A lone tyrosine sits at the heart of our binding site, on a helix of the addiction module toxin RelE from the Microgenomates group, with several arginines and lysines around it.

Here is the target: MLKIKRKGTFNTQYRNLTQESPESIGVIDSQVRLFAKNPKDTRVKNHLLKRKLKGKWAFSITDDIRIVYEWQAKNTVRFLRIGPHTTAYKDKGLQSKT

And here is our starting minibinder, 66 residues long: MMTLQMVEDAYEVYIQFKDQYEEERRNAGGDPEELEEVAELRETMLFFGRYFARALAEFREQEAAQ

The predicted pose of the binder on its target:
Amino acid sequence: MLKIKRKGTFNTQYRNLTQESPESIGVIDSQVRLFAKNPKDTRVKNHLLKRKLKGKWAFSITDDIRIVYEWQAKNTVRFLRIGPHTTAYKDKGLQSKT
Amino acid sequence: MMTLQMVEDAYEVYIQFKDQYEEERRNAGGDPEELEEVAELRETMLFFGRYFARALAEFREQEAAQ
Repeated sequence: MLKIKRKGTFNTQYRNLTQESPESIGVIDSQVRLFAKNPKDTRVKNHLLKRKLKGKWAFSITDDIRIVYEWQAKNTVRFLRIGPHTTAYKDKGLQSKT
Repeated sequence: MMTLQMVEDAYEVYIQFKDQYEEERRNAGGDPEELEEVAELRETMLFFGRYFARALAEFREQEAAQ
């Protein structure tokens, strides 16, 4: 089972999703467990990202919501962002908050 | 309506962040960036801890009203 670390941006986005839709906690936790057991499980639709996020990965929570992550070691990943397709893949959310 | 499943999910997420916070706090050196990340993790742990406490209290109130 993978060890999961989480970046501050991911944590903020997770809190925001929880405030907006508390039922999402269970959906997120369920998909993260599937991913952590086997990142190749077809239900999570894990894939390598290209272009601006080259070298990063993503997997699905729902049809719209994704987690963007990176590998830190053989058995360790770091979650970078979570949210709808349009916001999860963008770098600007954190860089533009001032 | 707060369900038992929602209360259990909140507790589990709180524990995940608590465990990670304790590990990262223990492993952090004096580097300002590492300390900032640990502080953010602590805030997130506390957020889910407060949410869990409210969810549990609401669930108990709903049971008592039956």

The binder reaches that tyrosine, the target's Y14, with V13 and F17 from its first helix and F48 from its second. Every structure and effect you will meet is predicted, and none rests on a binding measurement. We compare each candidate with the parent sequence, the best design up to that point.

## Candidate 1: A10S

With A10S, on the first helix, we expect an equally good binder. Alanine only grazes the target's I25, and serine does the same, its hydroxyl finding no partner. The parent sequence stays.

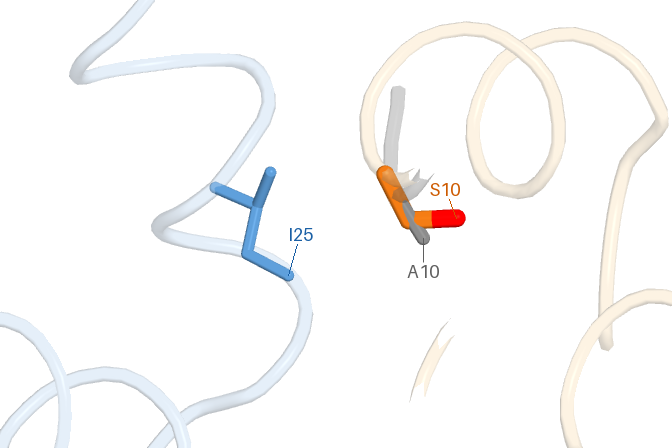
A10S beside the target's I25, with the old side chain gray, the new one orange and the target blue. In every panel, a dashed line is a polar contact in that particular model; the description keeps to bonds found in a majority of the models.

## Candidate 2: F17V

F17V is expected to make a much weaker binder. The phenylalanine rests against the target's R6, N11 and Y14, and with valine the binder cannot be reliably placed. A short, branched side chain probably cannot span that surface.

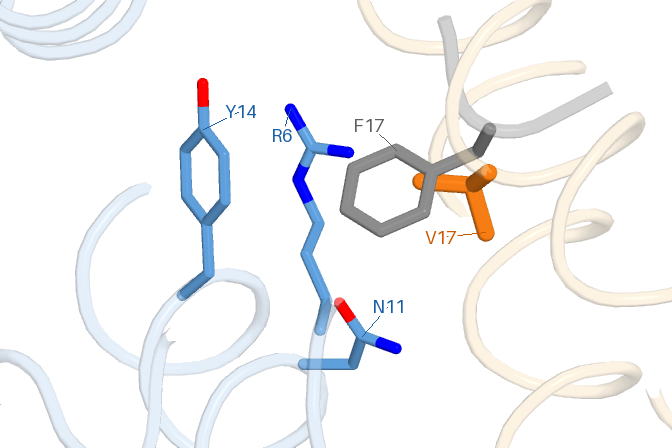
F17V with the target's R6, N11 and Y14.

## Candidate 3: T44A

On the second helix, T44A gives what is expected to be a weaker binder. Threonine touches the target's N11 and R15 and hydrogen-bonds to that arginine. Alanine leaves the binding arrangement uncertain, plausibly because it gives up both the hydroxyl and some packing.

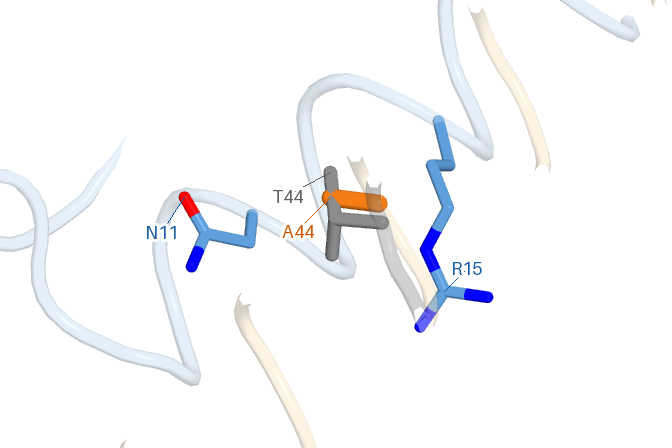
T44A with the target's N11 and R15.

## Candidate 4: Y51I

From Y51I we expect a far weaker binder. This second-helix tyrosine lies against the target's P22 and I25, while the isoleucine variant has no dependable placement. Being hydrophobic is apparently not enough here.

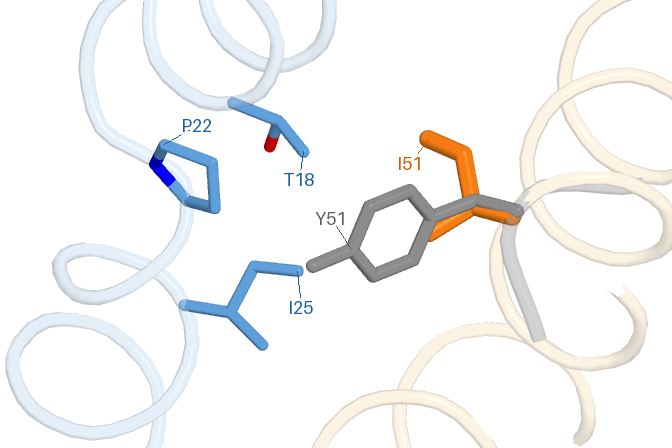
Y51I laid onto the parent's pose, near the target's T18, P22 and I25.

## Candidate 5: F47E

The F47E candidate is expected to be a much weaker binder. Phenylalanine covers the target's R15, T18 and Q19, and with glutamate no convincing complex emerges. You might think an acid would suit that arginine, but the ring's broad surface seems to matter more.

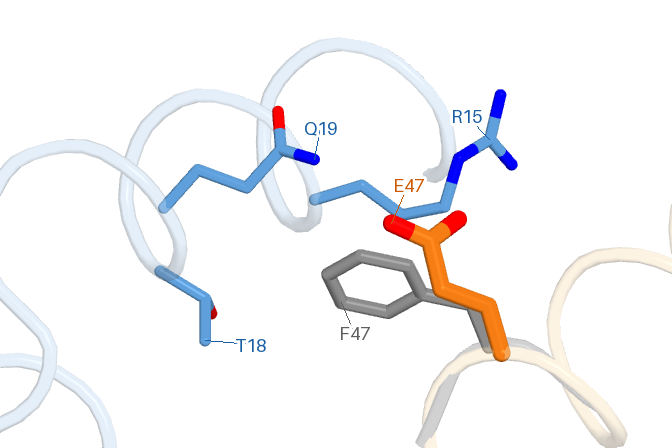
F47E laid onto the parent's pose, near the target's R15, T18 and Q19.

## Candidate 6: D9Y/F17M

Together, D9Y/F17M are expected to yield a far weaker binder. In the parent sequence, D9 sits against the target's G26, and F17 against its R6, N11 and Y14. The variant's position is uncertain. Losing the phenylalanine ring may contribute, but we cannot separate the two substitutions.

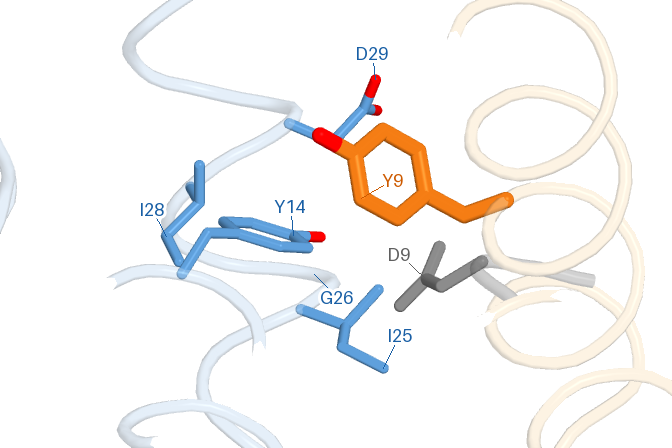
D9Y with the target's Y14, I25, G26, I28 and D29.

## Candidate 7: A10R

A10R is expected to make a much stronger binder. Where alanine hardly reached the target's I25, arginine lies along it and hydrogen-bonds to the backbone of the target's P22. A long stem ending in hydrogen-bond donors seems to suit this spot. Elsewhere, the binder's Y51 gains contact with the target's T18, while the binder's E40 lets go of the target's G8 and T12. This becomes our parent sequence.

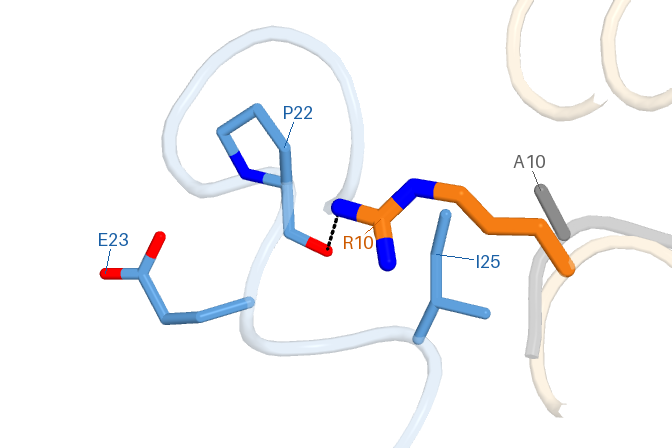
A10R with the target's P22, E23 and I25.

## Candidate 8: Y51S

With Y51S, a far weaker binder is expected. Tyrosine now spans the target's T18, P22 and I25, whereas serine merely brushes I25. A hydroxyl without the ring presumably falls short.

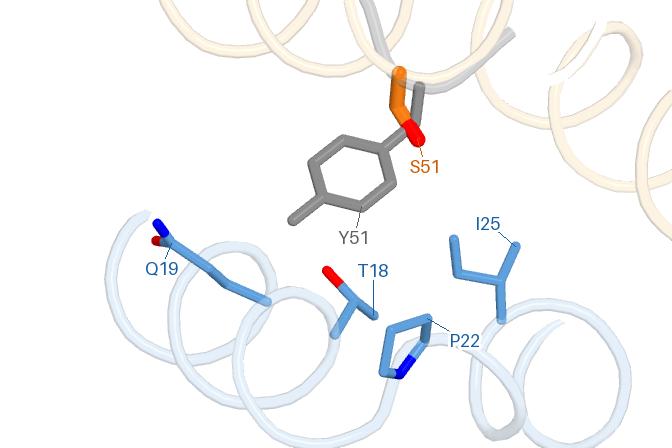
Y51S with the target's T18, Q19, P22 and I25.

## Candidate 9: R10L

R10L is expected to produce a much weaker binder. Leucine keeps the contact with the target's I25 but cannot hydrogen-bond to its P22. The binder's D9 and V13 also lose contacts, although its F17, E40 and F48 gain some. This suggests that arginine's polar tip matters beyond simple packing.

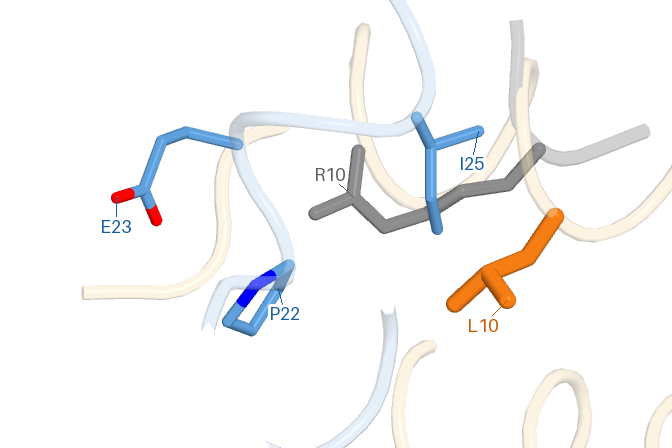
R10L with the target's P22, E23 and I25.

## Candidate 10: F17I/E43D

For F17I/E43D, the expectation is a far weaker binder. F17 was resting on the target's R6 and Y14, E43 only skimmed the target's R15, and the variant finds no reliable fit. Given F17V, the missing ring is the likelier cause, though this pair cannot prove it.

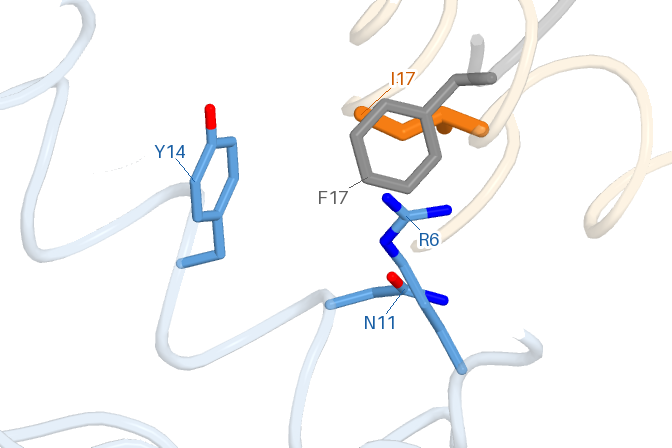
F17I with the target's R6, N11 and Y14.

## Candidate 11: Y51I

Y51I, now in the presence of the binder's R10, is again expected to give a much weaker binder. Isoleucine loses the target's T18 and P22 and scarcely reaches its I25. The binder's F48 loses I25 too, so the ring may help seat its neighbor.

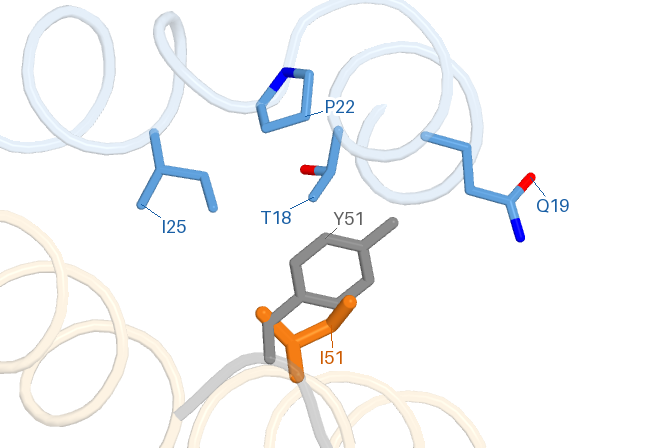
Y51I with the target's T18, Q19, P22 and I25.

## Candidate 12: Y51F

The Y51F candidate is expected to be a far weaker binder. Phenylalanine still meets the target's T18, P22 and I25, so local contacts do not explain this. The cost may be indirect: the binder's R10 loses its hydrogen bond to P22, and its V13 loses touch with I25.

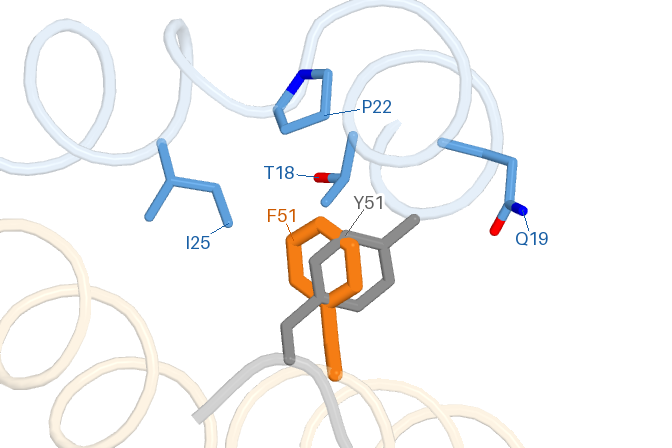
Y51F with the target's T18, Q19, P22 and I25.

## Candidate 13: E12D

From E12D, on the first helix, we expect a stronger binder. Aspartate preserves glutamate's salt bridge to the target's R33 and adds contact with its D29, while the binder's Q20 settles against the target's R6. The closer fit apparently outweighs bringing two negative charges together. We carry E12D forward alongside A10R.

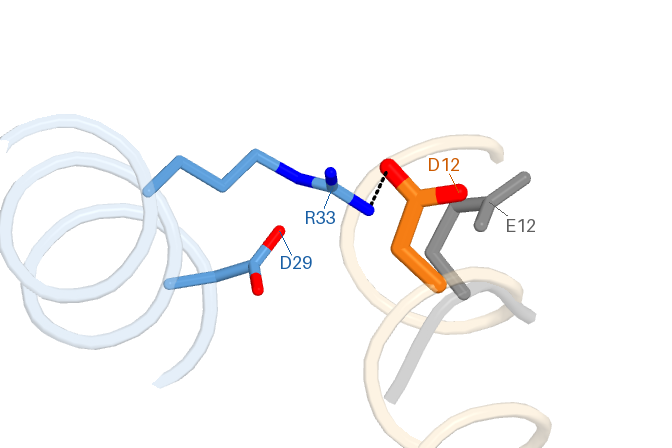
E12D with the target's D29 and R33.

## Candidate 14: E40N/Y51H

E40N/Y51H, both on the second helix, is expected to be a stronger binder. Glutamate had a hydrogen bond to the target's N11 and a salt bridge to its R15. Asparagine, whose amide both donates and accepts, bonds to the target's N11, T12 and G8 backbone, and the binder's E43 takes over the bridge to R15. Histidine keeps a ring against the target's T18 and I25 but gives up P22. Neither substitution can claim the credit alone, and both enter the parent sequence.

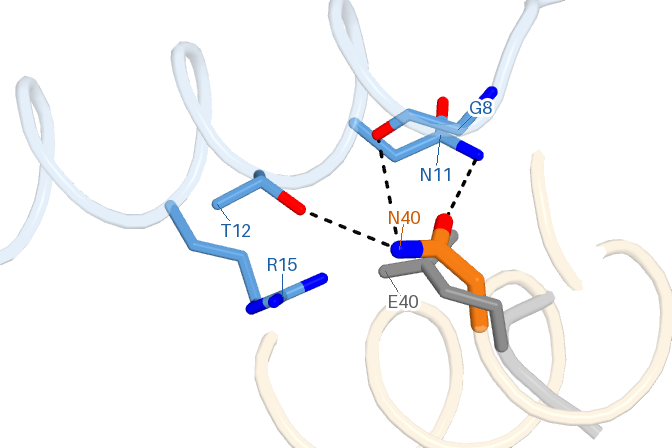
E40N with the target's G8, N11, T12 and R15.

## Candidate 15: E37H

With E37H, we expect a much weaker binder. In the parent sequence, this second-helix glutamate hydrogen-bonds to the backbone of the target's G8. Histidine leaves the complex poorly defined, perhaps because its ring cannot reproduce the carboxylate's bond.

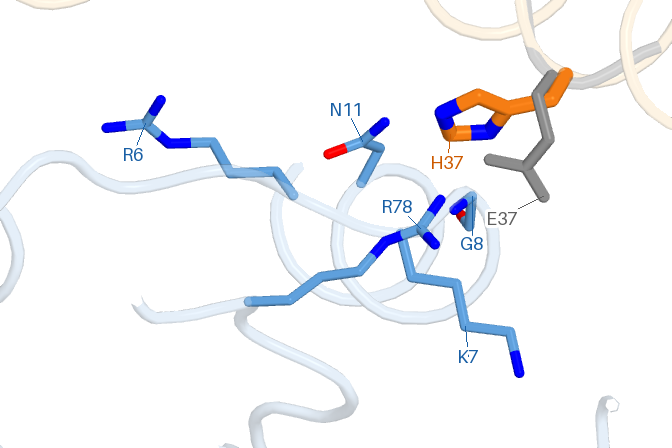
E37H laid onto the parent's pose, near the target's R6, K7, G8, N11 and R78.

## Candidate 16: E37W/F48Q

The pair E37W/F48Q is expected to make a far weaker binder. It removes both the carboxylate bonded to the target's G8 and the ring lying on its Y14, T18 and I25, and no trustworthy arrangement results. Either loss could be responsible.

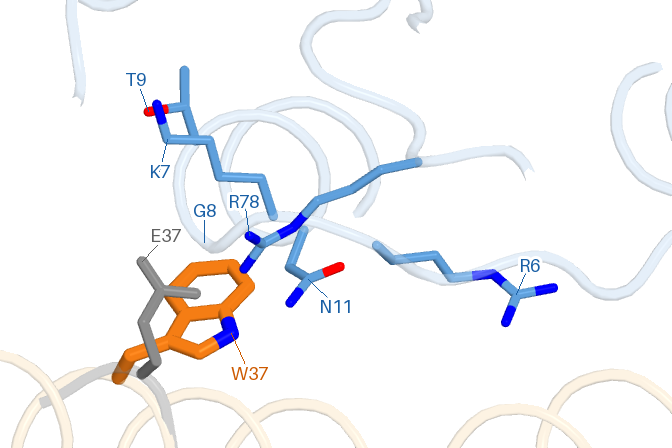
E37W laid onto the parent's pose, near the target's R6, K7, G8, T9, N11 and R78.

## Candidate 17: E37M

E37M leads to what should be a much weaker binder, by prediction. Methionine gives up the bond to the target's G8 and makes no lasting contact. The binder shifts, and its Q20 and N40 lose their bonds to the target's backbone at R6 and G8. Glutamate may therefore help hold this region in place.

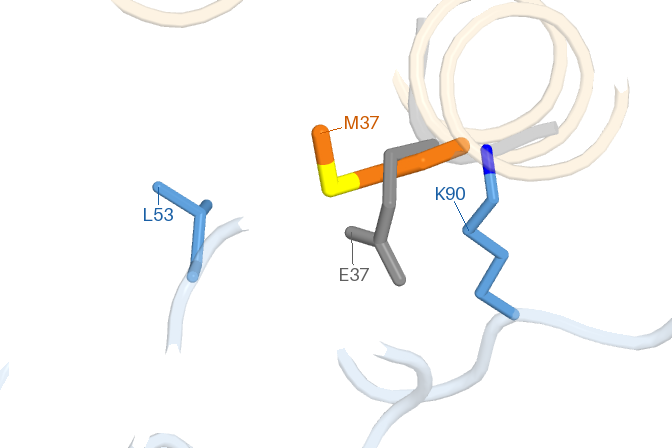
E37M with the old binder laid onto the new pose, near the target's L53 and K90.

## Candidate 18: R10E/L41M

From R10E/L41M we expect a far weaker binder. Glutamate still touches the target's I25 but cannot donate a hydrogen bond to its P22 backbone. Methionine rests on the target's N11, which leucine only grazed, while the binder's Q20 and N40 lose their bonds to the target's backbone. The result echoes R10L, though L41M may share the blame.

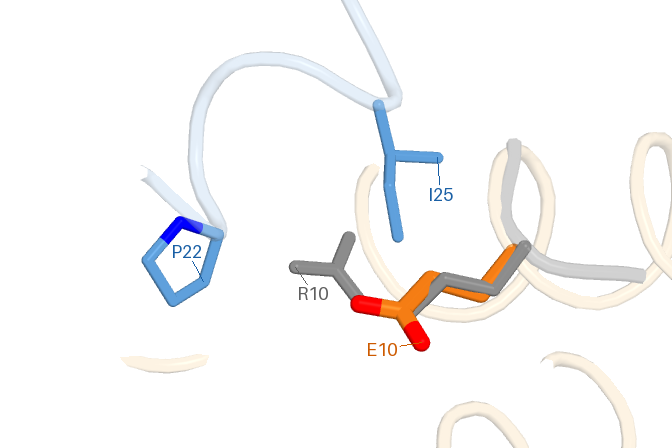
R10E with the target's P22 and I25.

## What this target wants

Our best design carries A10R/E12D/E40N/Y51H and is expected to be a much stronger binder than the start, with a confidently modelled interface.

Here is its sequence: MMTLQMVEDRYDVYIQFKDQYEEERRNAGGDPEELEEVANLRETMLFFGRHFARALAEFREQEAAQ

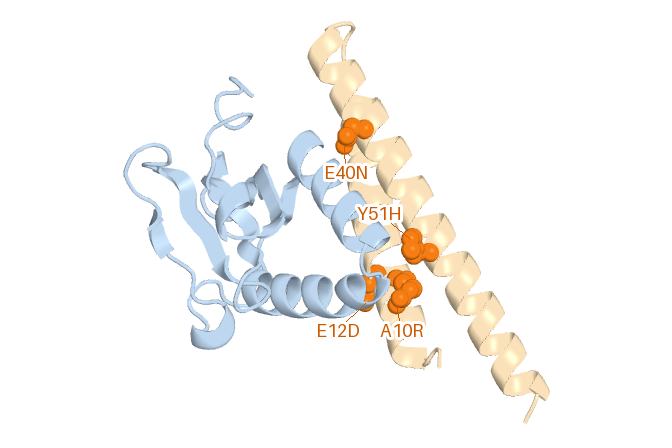
The whole final complex, with the target pale blue, the binder pale orange and the side chains that differ from the start as orange spheres.

So what do the predictions favor? At the center, they favor aromatic rings: the binder's F17 over the target's R6, N11 and Y14, and the binder's F47 over the target's R15 and T18, supported by threonine at binder position 44. The binder's F48 covers the target's Y14, T18 and I25, though it is never changed alone. At binder position 51, they favor a ring bearing a polar group: tyrosine, or histidine when accompanied by N40.

Around that center, they favor side chains that hydrogen-bond to the target's backbone: arginine at binder position 10, glutamate at 37 and, with less certainty, asparagine at 40. Aspartate at binder position 12 is preferred to glutamate opposite the target's R33.

They argue against trading the binder's rings for small, branched or acidic side chains, against phenylalanine at 51, and against replacing its R10 or E37 with hydrophobic residues that cannot make those backbone bonds.